Mutations in a nanobody designed against the chaperone SscA

The target was the secretion system chaperone SscA from Paludibacterium, or a domain of it: MRTTATLAEYLHQGVTLQALLDIDPADLDTVYASACQLFERQDFAGAKKPLVLLTRLSHWQFDYWLALGLTCQRLGEHEEAIHSFSQSAKLCMEDPRSAYFAGLSLHVLKQHASARLAFDTVLALCASKPQHQALKQKARQMLDLCREECP

The starting nanobody, numbered sequentially and not by an antibody scheme, was: QVQLVESGGGLVQAGGSLTLSCVASGRTFSTYSMGWFRQAPGKEREFVAAINSSGGSTNYADSVKGRFTISRDDAKNTVYLQMNSLKPEETAVYYCAASRGSGSFVLLEELAYWGQGTQVTVSS

Predicted complex (target, then binder):
């Protein structure tokens, strides 16, 4: 006996729209590469549109949410950036970049307690891993700044 | 999502050769563009070479063109940097980087995954 699931049931189970529409993953890779090129050229408004599309088509992709958050941050859209980083953090809790970049936007928004928590999280996630030591140092510098500005 | 480990660094005489390797673990290696960067003491990290996810497009810094070759072996999840005719000014820590993409490749530092680095020292 077979069971039949509706589109809504598949989406609630976490199946991506990309998979349901049978979109070739290579096409998403091409769109992402184009968005990164726009980002590199500092066309952040241009990069935002394809990144929004990518996060809707394949909402489990850490890289898409991180890139969208960075793009929003460069546009000064800090609330939207923090939302995007919260999505990327949920997808890979062990990658310290989501917390670090969220901390930067929280700092700009003057949400000092939340910014300190984010940077403390970065320190914990980086630990003694050699590949994260540069980011760990940046987080310590931000913690010092946060303490000086909000004793 | 991906962890990178470099190897093959060491001490070499000027004019000599070295091959660096970077082994990736984690998610599908074949979807990543791969690159090499280097950082000399007191200097900013600089681009050296990159190869796109399909292996069909490579790019090199002007200072290394004709002497360095990047290649990849997807079966071994490994990217290589063959360095020939090494110069003392190429003494640096060399880092492997990975970024998702296809077509013409671009590696963005904020979006890339980085290895821990391997030291290359070129003596006069």
């Amino acid at each position: 006996m077979r069971t039949t699931a509706t589109l809504a049931e598949y989406l609630h189970q976490g199946v991506t729209l990309q998979a349901l529409l049978d979109i070739d993953p290579a096409d998403l890779d091409t769109v992402y590469a184009s968005a990164c090129q726009l980002f590199e050229r500092q066309d952040f408004a241009g990069a935002k549109k394809p990144l929004v599309l990518l996060t809707r088509l394949s909402h489990w992709q850490f890289d898409y949410w991180l890139a969208l958050g960075l793009t929003c941050q460069r546009l000064g859209e800090h609330e939207e950036a923090i939302h995007s980083f919260s999505q990327s953090a949920k997808l890979c809790m062990e990658d310290p970049r989501s917390a670090y970049f969220a901390g930067l936007s929280l700092h700009v928004l003057k949400q000092h307690a939340s910014a300190r928590l984010a940077f403390d999280t970065v320190l914990a996630l980086c630990a003694s891993k050699p590949q994260h030591q540069a980011l760990k140092q940046k987080a310590r510098q931000m913690l010092d700044l946060c303490r000086e500005e909000c004793p | 999502q991906v962890q990178l480990v470099e190897s093959g660094g060491g001490l070499v005489q000027a004019g000599g050769s070295l091959t660096l390797s970077c082994v990736a673990s984690g998610r599908t290696f074949s979807t990543y563009s791969m690159g090499w960067f280097r950082q000399a003491p007191g200097k900013e990290r600089e681009f050296v070479a990159a190869i796109n996810s399909s292996g069909g497009s490579t790019n090199y810094a002007d200072s290394v063109k004709g002497r360095f070759t990047i290649s990849r072996d997807d079966a071994k999840n490994t990217v290589y940097l063959q360095m020939n005719s090494l110069k003392p000014e190429e003494t640096a820590v060399y880092y492997c980087a990975a970024s998702r993409g296809s077509g013409s490749f671009v590696l963005l530092e904020e979006l890339a995954y980085w290895g821990q680095g391997t030291q290359v020292t070129v003596s006069s």

All structures and outcomes described here were computed predictions, and none was measured.

The first design carried L111Q in the binder's CDR3 loop. L111 had rested against target L66, A67 and L70 and made a backbone hydrogen bond to target R97. Benchmarked against the starting nanobody, the variant ranked far lower for predicted binding, so the starting sequence remained the current lead. No reliable complex emerged, probably because a polar amide was a poor match for three nonpolar side chains.

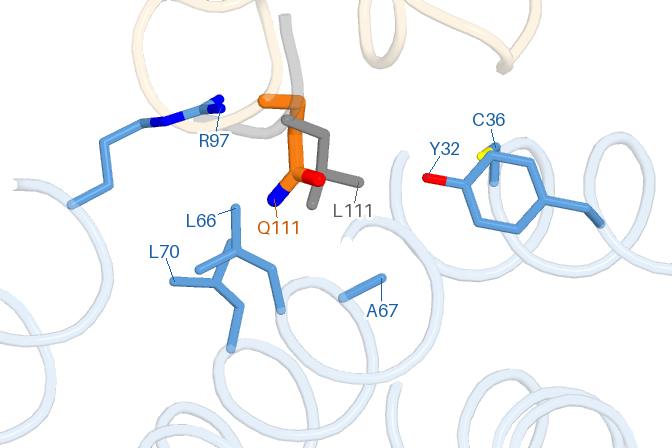
Binder L111Q is shown with target L66, A67, L70 and R97, with the old side chain gray, the new one orange and target residues blue. Each close-up shows one of several predicted models, with close polar atoms joined by dashes; the text counts only contacts that most of the models share.

The next design combined R27Y+L108Y. In CDR1, R27 had only grazed target Q61, while L108 in CDR3 had packed against target C36, F39 and E40. With both tyrosines introduced, the predicted verdict for binding was impairment, and they were dropped. The variant could not be placed with confidence. Crowding by a ring at position 108 was plausible, though neither mutation was tested alone.

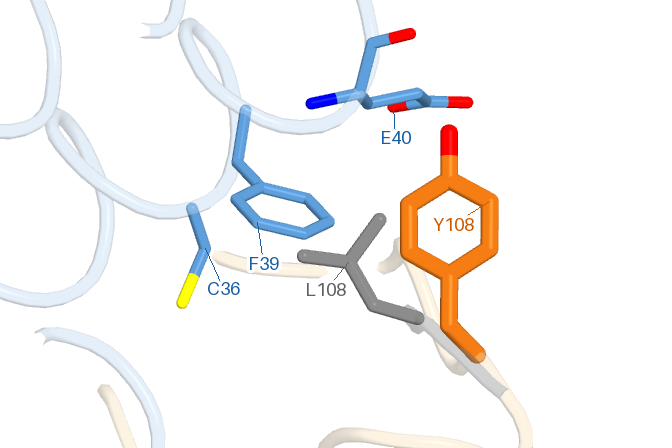
Binder L108Y is shown with target C36, F39 and E40.

S104D+L107N altered two CDR3 residues. S104 had brushed target Q37, and L107 had no lasting partner. The variant's predicted affinity rose above that of the current lead, and both mutations were carried forward. N107 lay against target E40 and hydrogen-bonded to its backbone. Binder E110 gained contact with target L70 and binder L111 with target F39, while binder L108 lost target C36 and F39. The new amide bond seemed the likelier benefit, since D104 sat near the like charge of target E40, but the two effects were not separated.

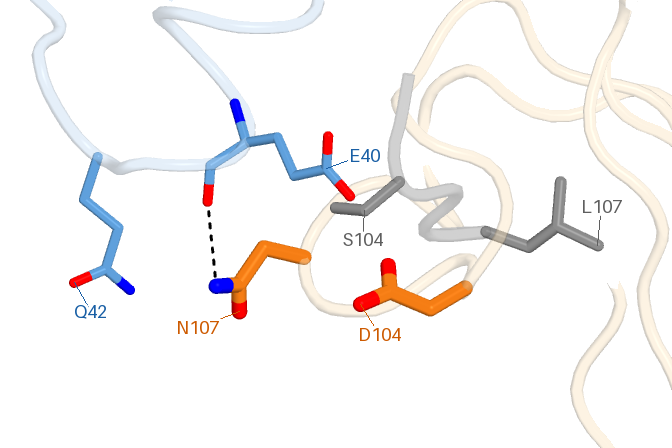
Binder S104D+L107N is shown with target E40 and Q42, the old binder laid onto the new pose.

R100G+D104M also lay in CDR3. R100 had formed a salt bridge with target D29 and leaned on target Y32 and C36, while D104 had been close to target E40. The binder with this pair was a far weaker predicted hit than the current lead and had no dependable pose. Glycine could offer neither the charge nor the long packing surface of arginine, a likely cause, although methionine may have contributed.

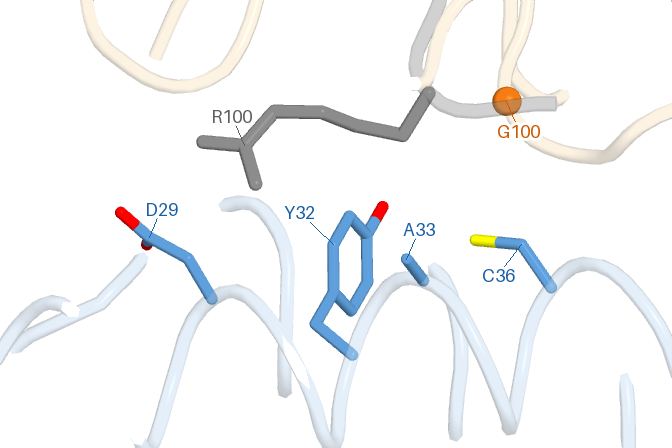
Binder R100G is shown with target D29, Y32, A33 and C36.

Y32G+F105H replaced two aromatic residues. Binder Y32 in CDR1 had made glancing contact with target D63, as had F105 in CDR3 with target E40. The pair was expected to weaken the complex greatly, and no trustworthy arrangement was found. Such faint contacts did not explain the loss, though the rings may have supported the binder's own loops.

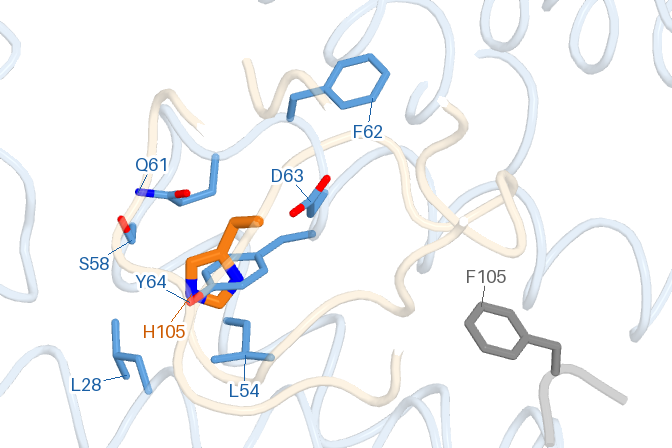
Binder F105H, laid onto the earlier pose, is shown with target Q61, F62, D63 and Y64.

G101W placed tryptophan at a CDR3 glycine that had scarcely reached target E40. Compared with the current lead, the variant ranked far lower for predicted binding. Its position on the target was uncertain. Glycine takes little room and permits unusual backbone angles, and the loop may have needed either property.

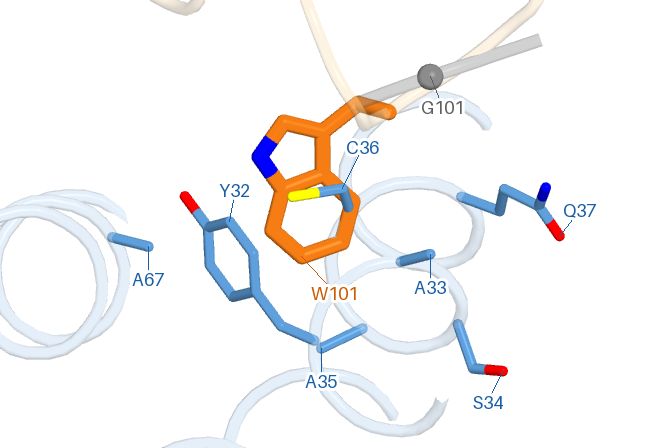
Binder G101W, laid onto the earlier pose, is shown with target Y32, A33, C36 and Q37.

R27N changed a CDR1 arginine that had no persistent target contact in the current lead. With asparagine introduced, the computed verdict for binding was essentially no change, and the mutation was not kept. N27 likewise found no partner, although binder R100 gained contact with target A33. Position 27 apparently contributed little in this background.

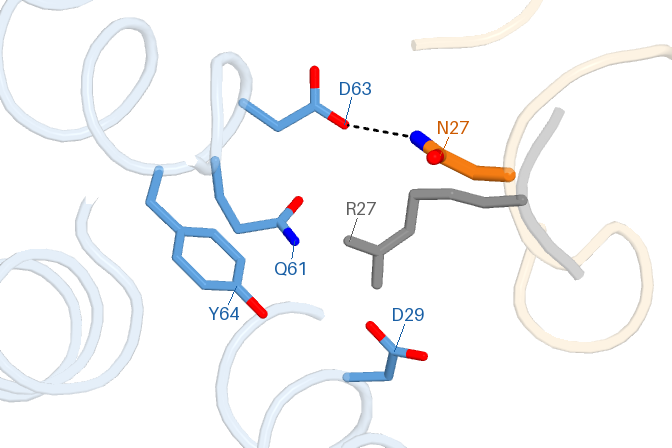
Binder R27N is shown with target D29, Q61, D63 and Y64.

E110P replaced a CDR3 glutamate that had packed against target L70 and F101, formed a salt bridge with target R74 and made a backbone hydrogen bond to target R97. The variant's modelled affinity rose above that of the current lead, which it replaced. P110 gave up the salt bridge but kept the packing and the backbone bond. Contact with target F39 passed from binder L111 to L108. Proline's compact, nonpolar ring probably suited the leucine and phenylalanine beside it, and may have stiffened the loop in a useful shape.

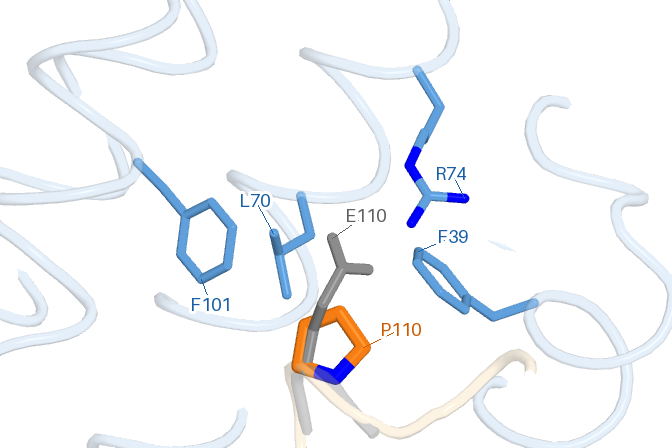
Binder E110P is shown with target F39, L70, R74 and F101.

S102D+L108S came next. In CDR3, S102 had hydrogen-bonded to target E40 through both backbone and side chain, and L108 had covered target C36, F39 and E40. The resulting binder was a predicted hit comparable to the current lead and was not adopted. D102 kept the backbone bond, packed and hydrogen-bonded with target Q37 and formed a salt bridge with target R41, but brought its negative charge near target E40. S108 touched only that glutamate. Binder N107 gained a bond to target Q42, and binder L111 exchanged target L66 for F39. The new polar contacts may have offset the lost packing.

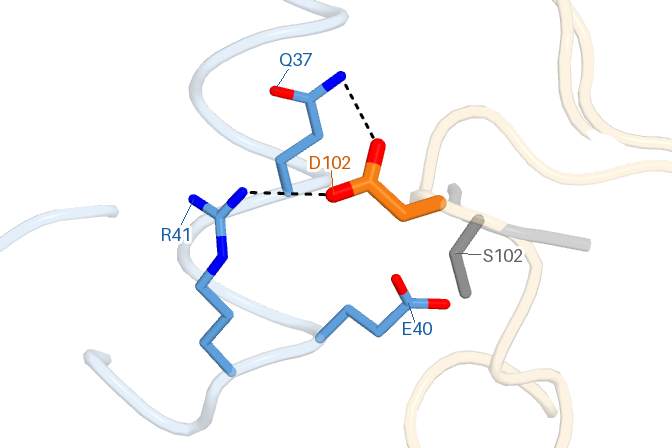
Binder S102D is shown with target Q37, E40 and R41.

Y113W enlarged a CDR3 ring that had rested on target D63 and hydrogen-bonded to it. The mutation was expected to leave the complex about as strong as before, and tyrosine was retained. W113 preserved both interactions and also reached target F62, while binder R100 gained a bond to the backbone of target D29. The indole NH could presumably stand in for the tyrosine hydroxyl as a donor.

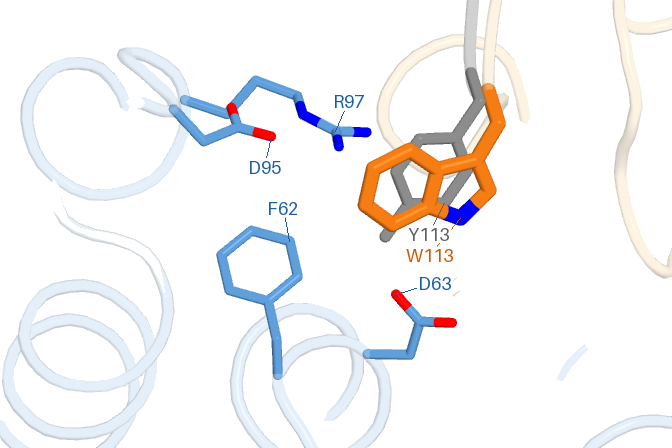
Binder Y113W is shown with target F62, D63, D95 and R97.

T28L+L111F changed a CDR1 threonine that had skimmed target D29 and the leucine seated on target L66, A67 and L70. Set against the current lead, the variant ranked far lower for computed binding. It yielded no convincing complex. Phenylalanine is nonpolar but broader and more rigid than leucine, so the patch may have demanded a particular shape, though T28L could not be excluded as a cause.

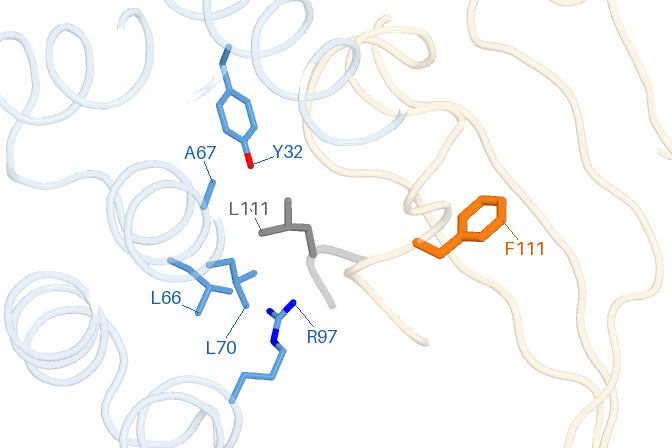
Binder L111F, laid onto the earlier pose, is shown with target L66, A67 and L70.

L111H changed only that leucine, the partner of target L66, A67 and L70. With histidine introduced, the predicted verdict for binding was severe impairment. No pose was reliable enough to show new contacts. A flat, polar ring probably could not reproduce the fit of a branched hydrocarbon, consistent with the glutamine and phenylalanine designs.

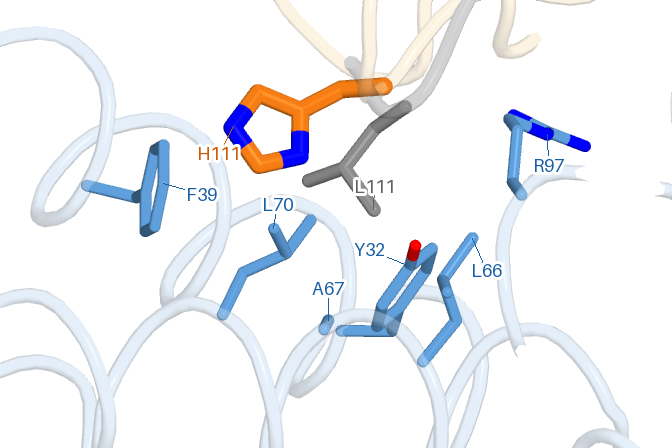
Binder L111H, laid onto the earlier pose, is shown with target F39, L66, A67 and L70.

D104L+Y113F replaced the aspartate near target E40 and the tyrosine that had packed and hydrogen-bonded with target D63. The variant's predicted affinity sank far below that of the current lead. L104 made no lasting contact, and F113 still lay on target D63 but without the bond. Added packing of binder R100 on target A33 and binder L111 on target F39 did not compensate. A need for a donor at 113 would fit the tolerance of tryptophan, but a nonpolar residue at 104 could also have been responsible.

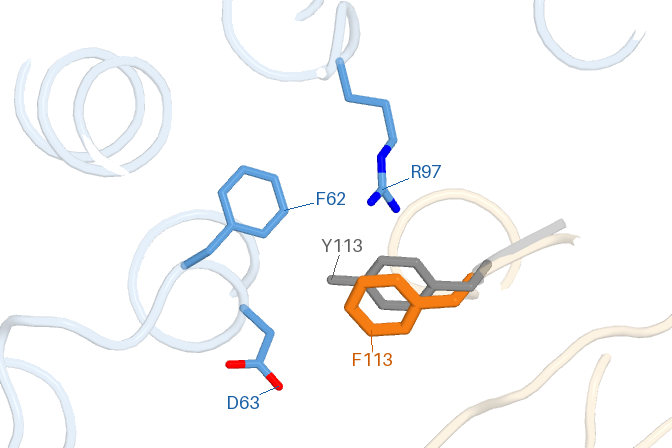
Binder Y113F is shown with target F62, D63 and R97.

L108R+Y113W altered the leucine lying across target C36, F39 and E40, along with the tyrosine bonded to target D63. This binder was a weaker predicted hit than the current lead. R108 formed a salt bridge with target E40 but packed only there, and W113 behaved as before. Binder R100 lost target C36, while binder R45 gained a bond to the backbone of target Q131. Because Y113W alone had been neutral, L108R was the likely cause, suggesting that a long, charged side chain fitted this partly nonpolar site poorly.

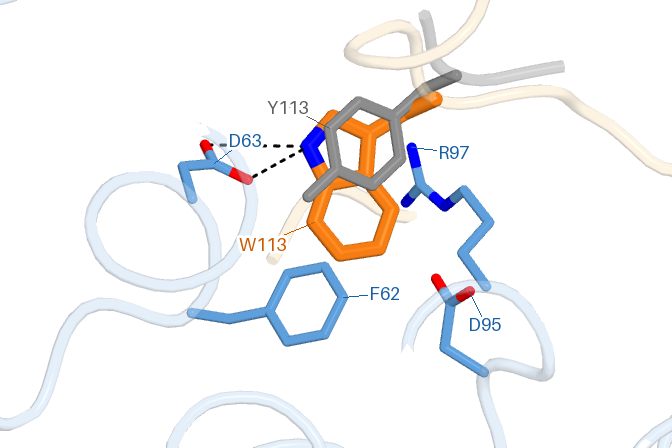
Binder Y113W is shown among target F62, D63, D95 and R97.

L108V+L111Y exchanged two leucines, the first in contact with target C36, F39 and E40 and the second with target L66, A67 and L70. The pair was expected to weaken the complex greatly, and the binder could not be positioned reliably. The earlier replacements of L111 cast suspicion on tyrosine, but the share due to valine was unknown.

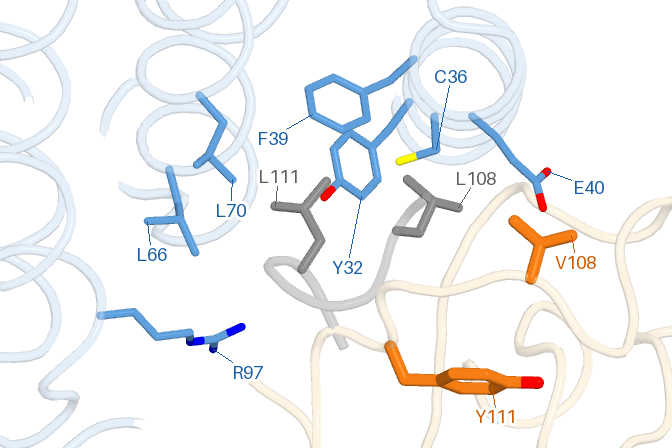
Binder L108V+L111Y, laid onto the earlier pose, is shown with target C36, F39, E40, L66 and L70.

N107G+P110W replaced the asparagine bonded to the backbone of target E40 and the proline that had met target L70, F101 and R97. Benchmarked against the current lead, the variant ranked lower for predicted binding. G107 merely grazed target F39. W110 kept the backbone bond to target R97 and spread over target R97, F101, L135 and K138, but left L70, and binder Q1 lost target F62. The wider contact apparently failed to make up for the missing asparagine, the missing proline, or both.

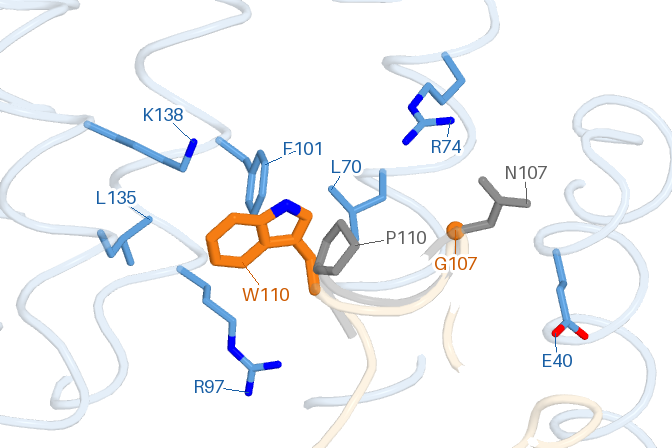
Binder N107G+P110W is shown with target E40, L70, R97, F101, L135 and K138.

L108I+A112I put two isoleucines into CDR3. L108 had touched target C36, F39 and E40, and A112 had made a backbone hydrogen bond to target R97. With these introduced, the predicted verdict for binding was improvement, and the design became the current lead. I108 held target C36 and E40, binder L111 took over target F39, and I112 kept the backbone bond. Binder Y95 in the framework gained target Q131, while binder N107 lost its bond to target E40. The contacts offered no clear explanation, although side chains branched close to the backbone may have steadied the loop.

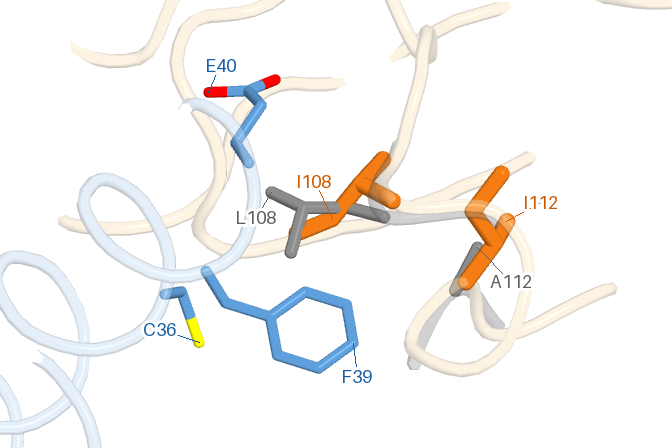
Binder L108I+A112I is shown with target C36, F39 and E40.

E109V replaced a CDR3 glutamate that had only marginal contact with target K138. The variant's computed affinity sank far below that of the current lead, and no credible pose remained. That contact could hardly account for the result, and an effect on loop shape or overall charge was only a possibility.

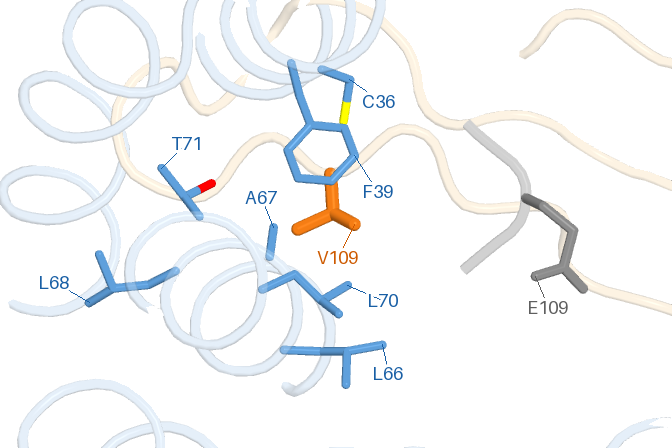
Binder E109V, laid onto the earlier pose, is shown with target C36, F39, L66, A67 and L70.

The best design overall carried S104D+L107N+L108I+E110P+A112I. It had a confidently modelled interface and ranked far above the start for predicted binding. Its sequence was: QVQLVESGGGLVQAGGSLTLSCVASGRTFSTYSMGWFRQAPGKEREFVAAINSSGGSTNYADSVKGRFTISRDDAKNTVYLQMNSLKPEETAVYYCAASRGSGDFVNIEPLIYWGQGTQVTVSS

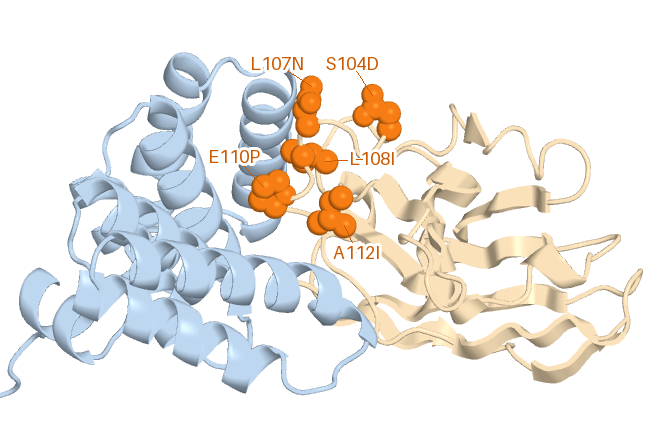
The whole final complex is shown with the target pale blue, the binder pale orange and the side chains that differ from the start as orange spheres.

Taken together, the predictions favored an interface carried by CDR3, with leucine at binder position 111 against target F39, L66, A67 and L70. Every design with a polar or aromatic replacement there fared far worse. Around it, they favored proline at 110 against target L70 and F101, a medium aliphatic residue at 108 against target C36 and E40, and backbone bonds from 110 and 112 to target R97.

The target's acidic residues were best met by binder R100 at D29 and D63, binder S102 and N107 at E40, and a hydrogen-bonding aromatic residue at binder position 113 beside D63. In the final model, binder R27 and T28 also engaged target D29, and framework residues reached target F62 and Q131, though the value of those contacts was not established. The predictions disfavored bulk at binder position 101 and valine at 109. On the less certain evidence of paired mutations, they also argued against large residues at 108, nonpolar ones at 104, and replacing binder Y32 and F105 together, even though those two rings scarcely met the target.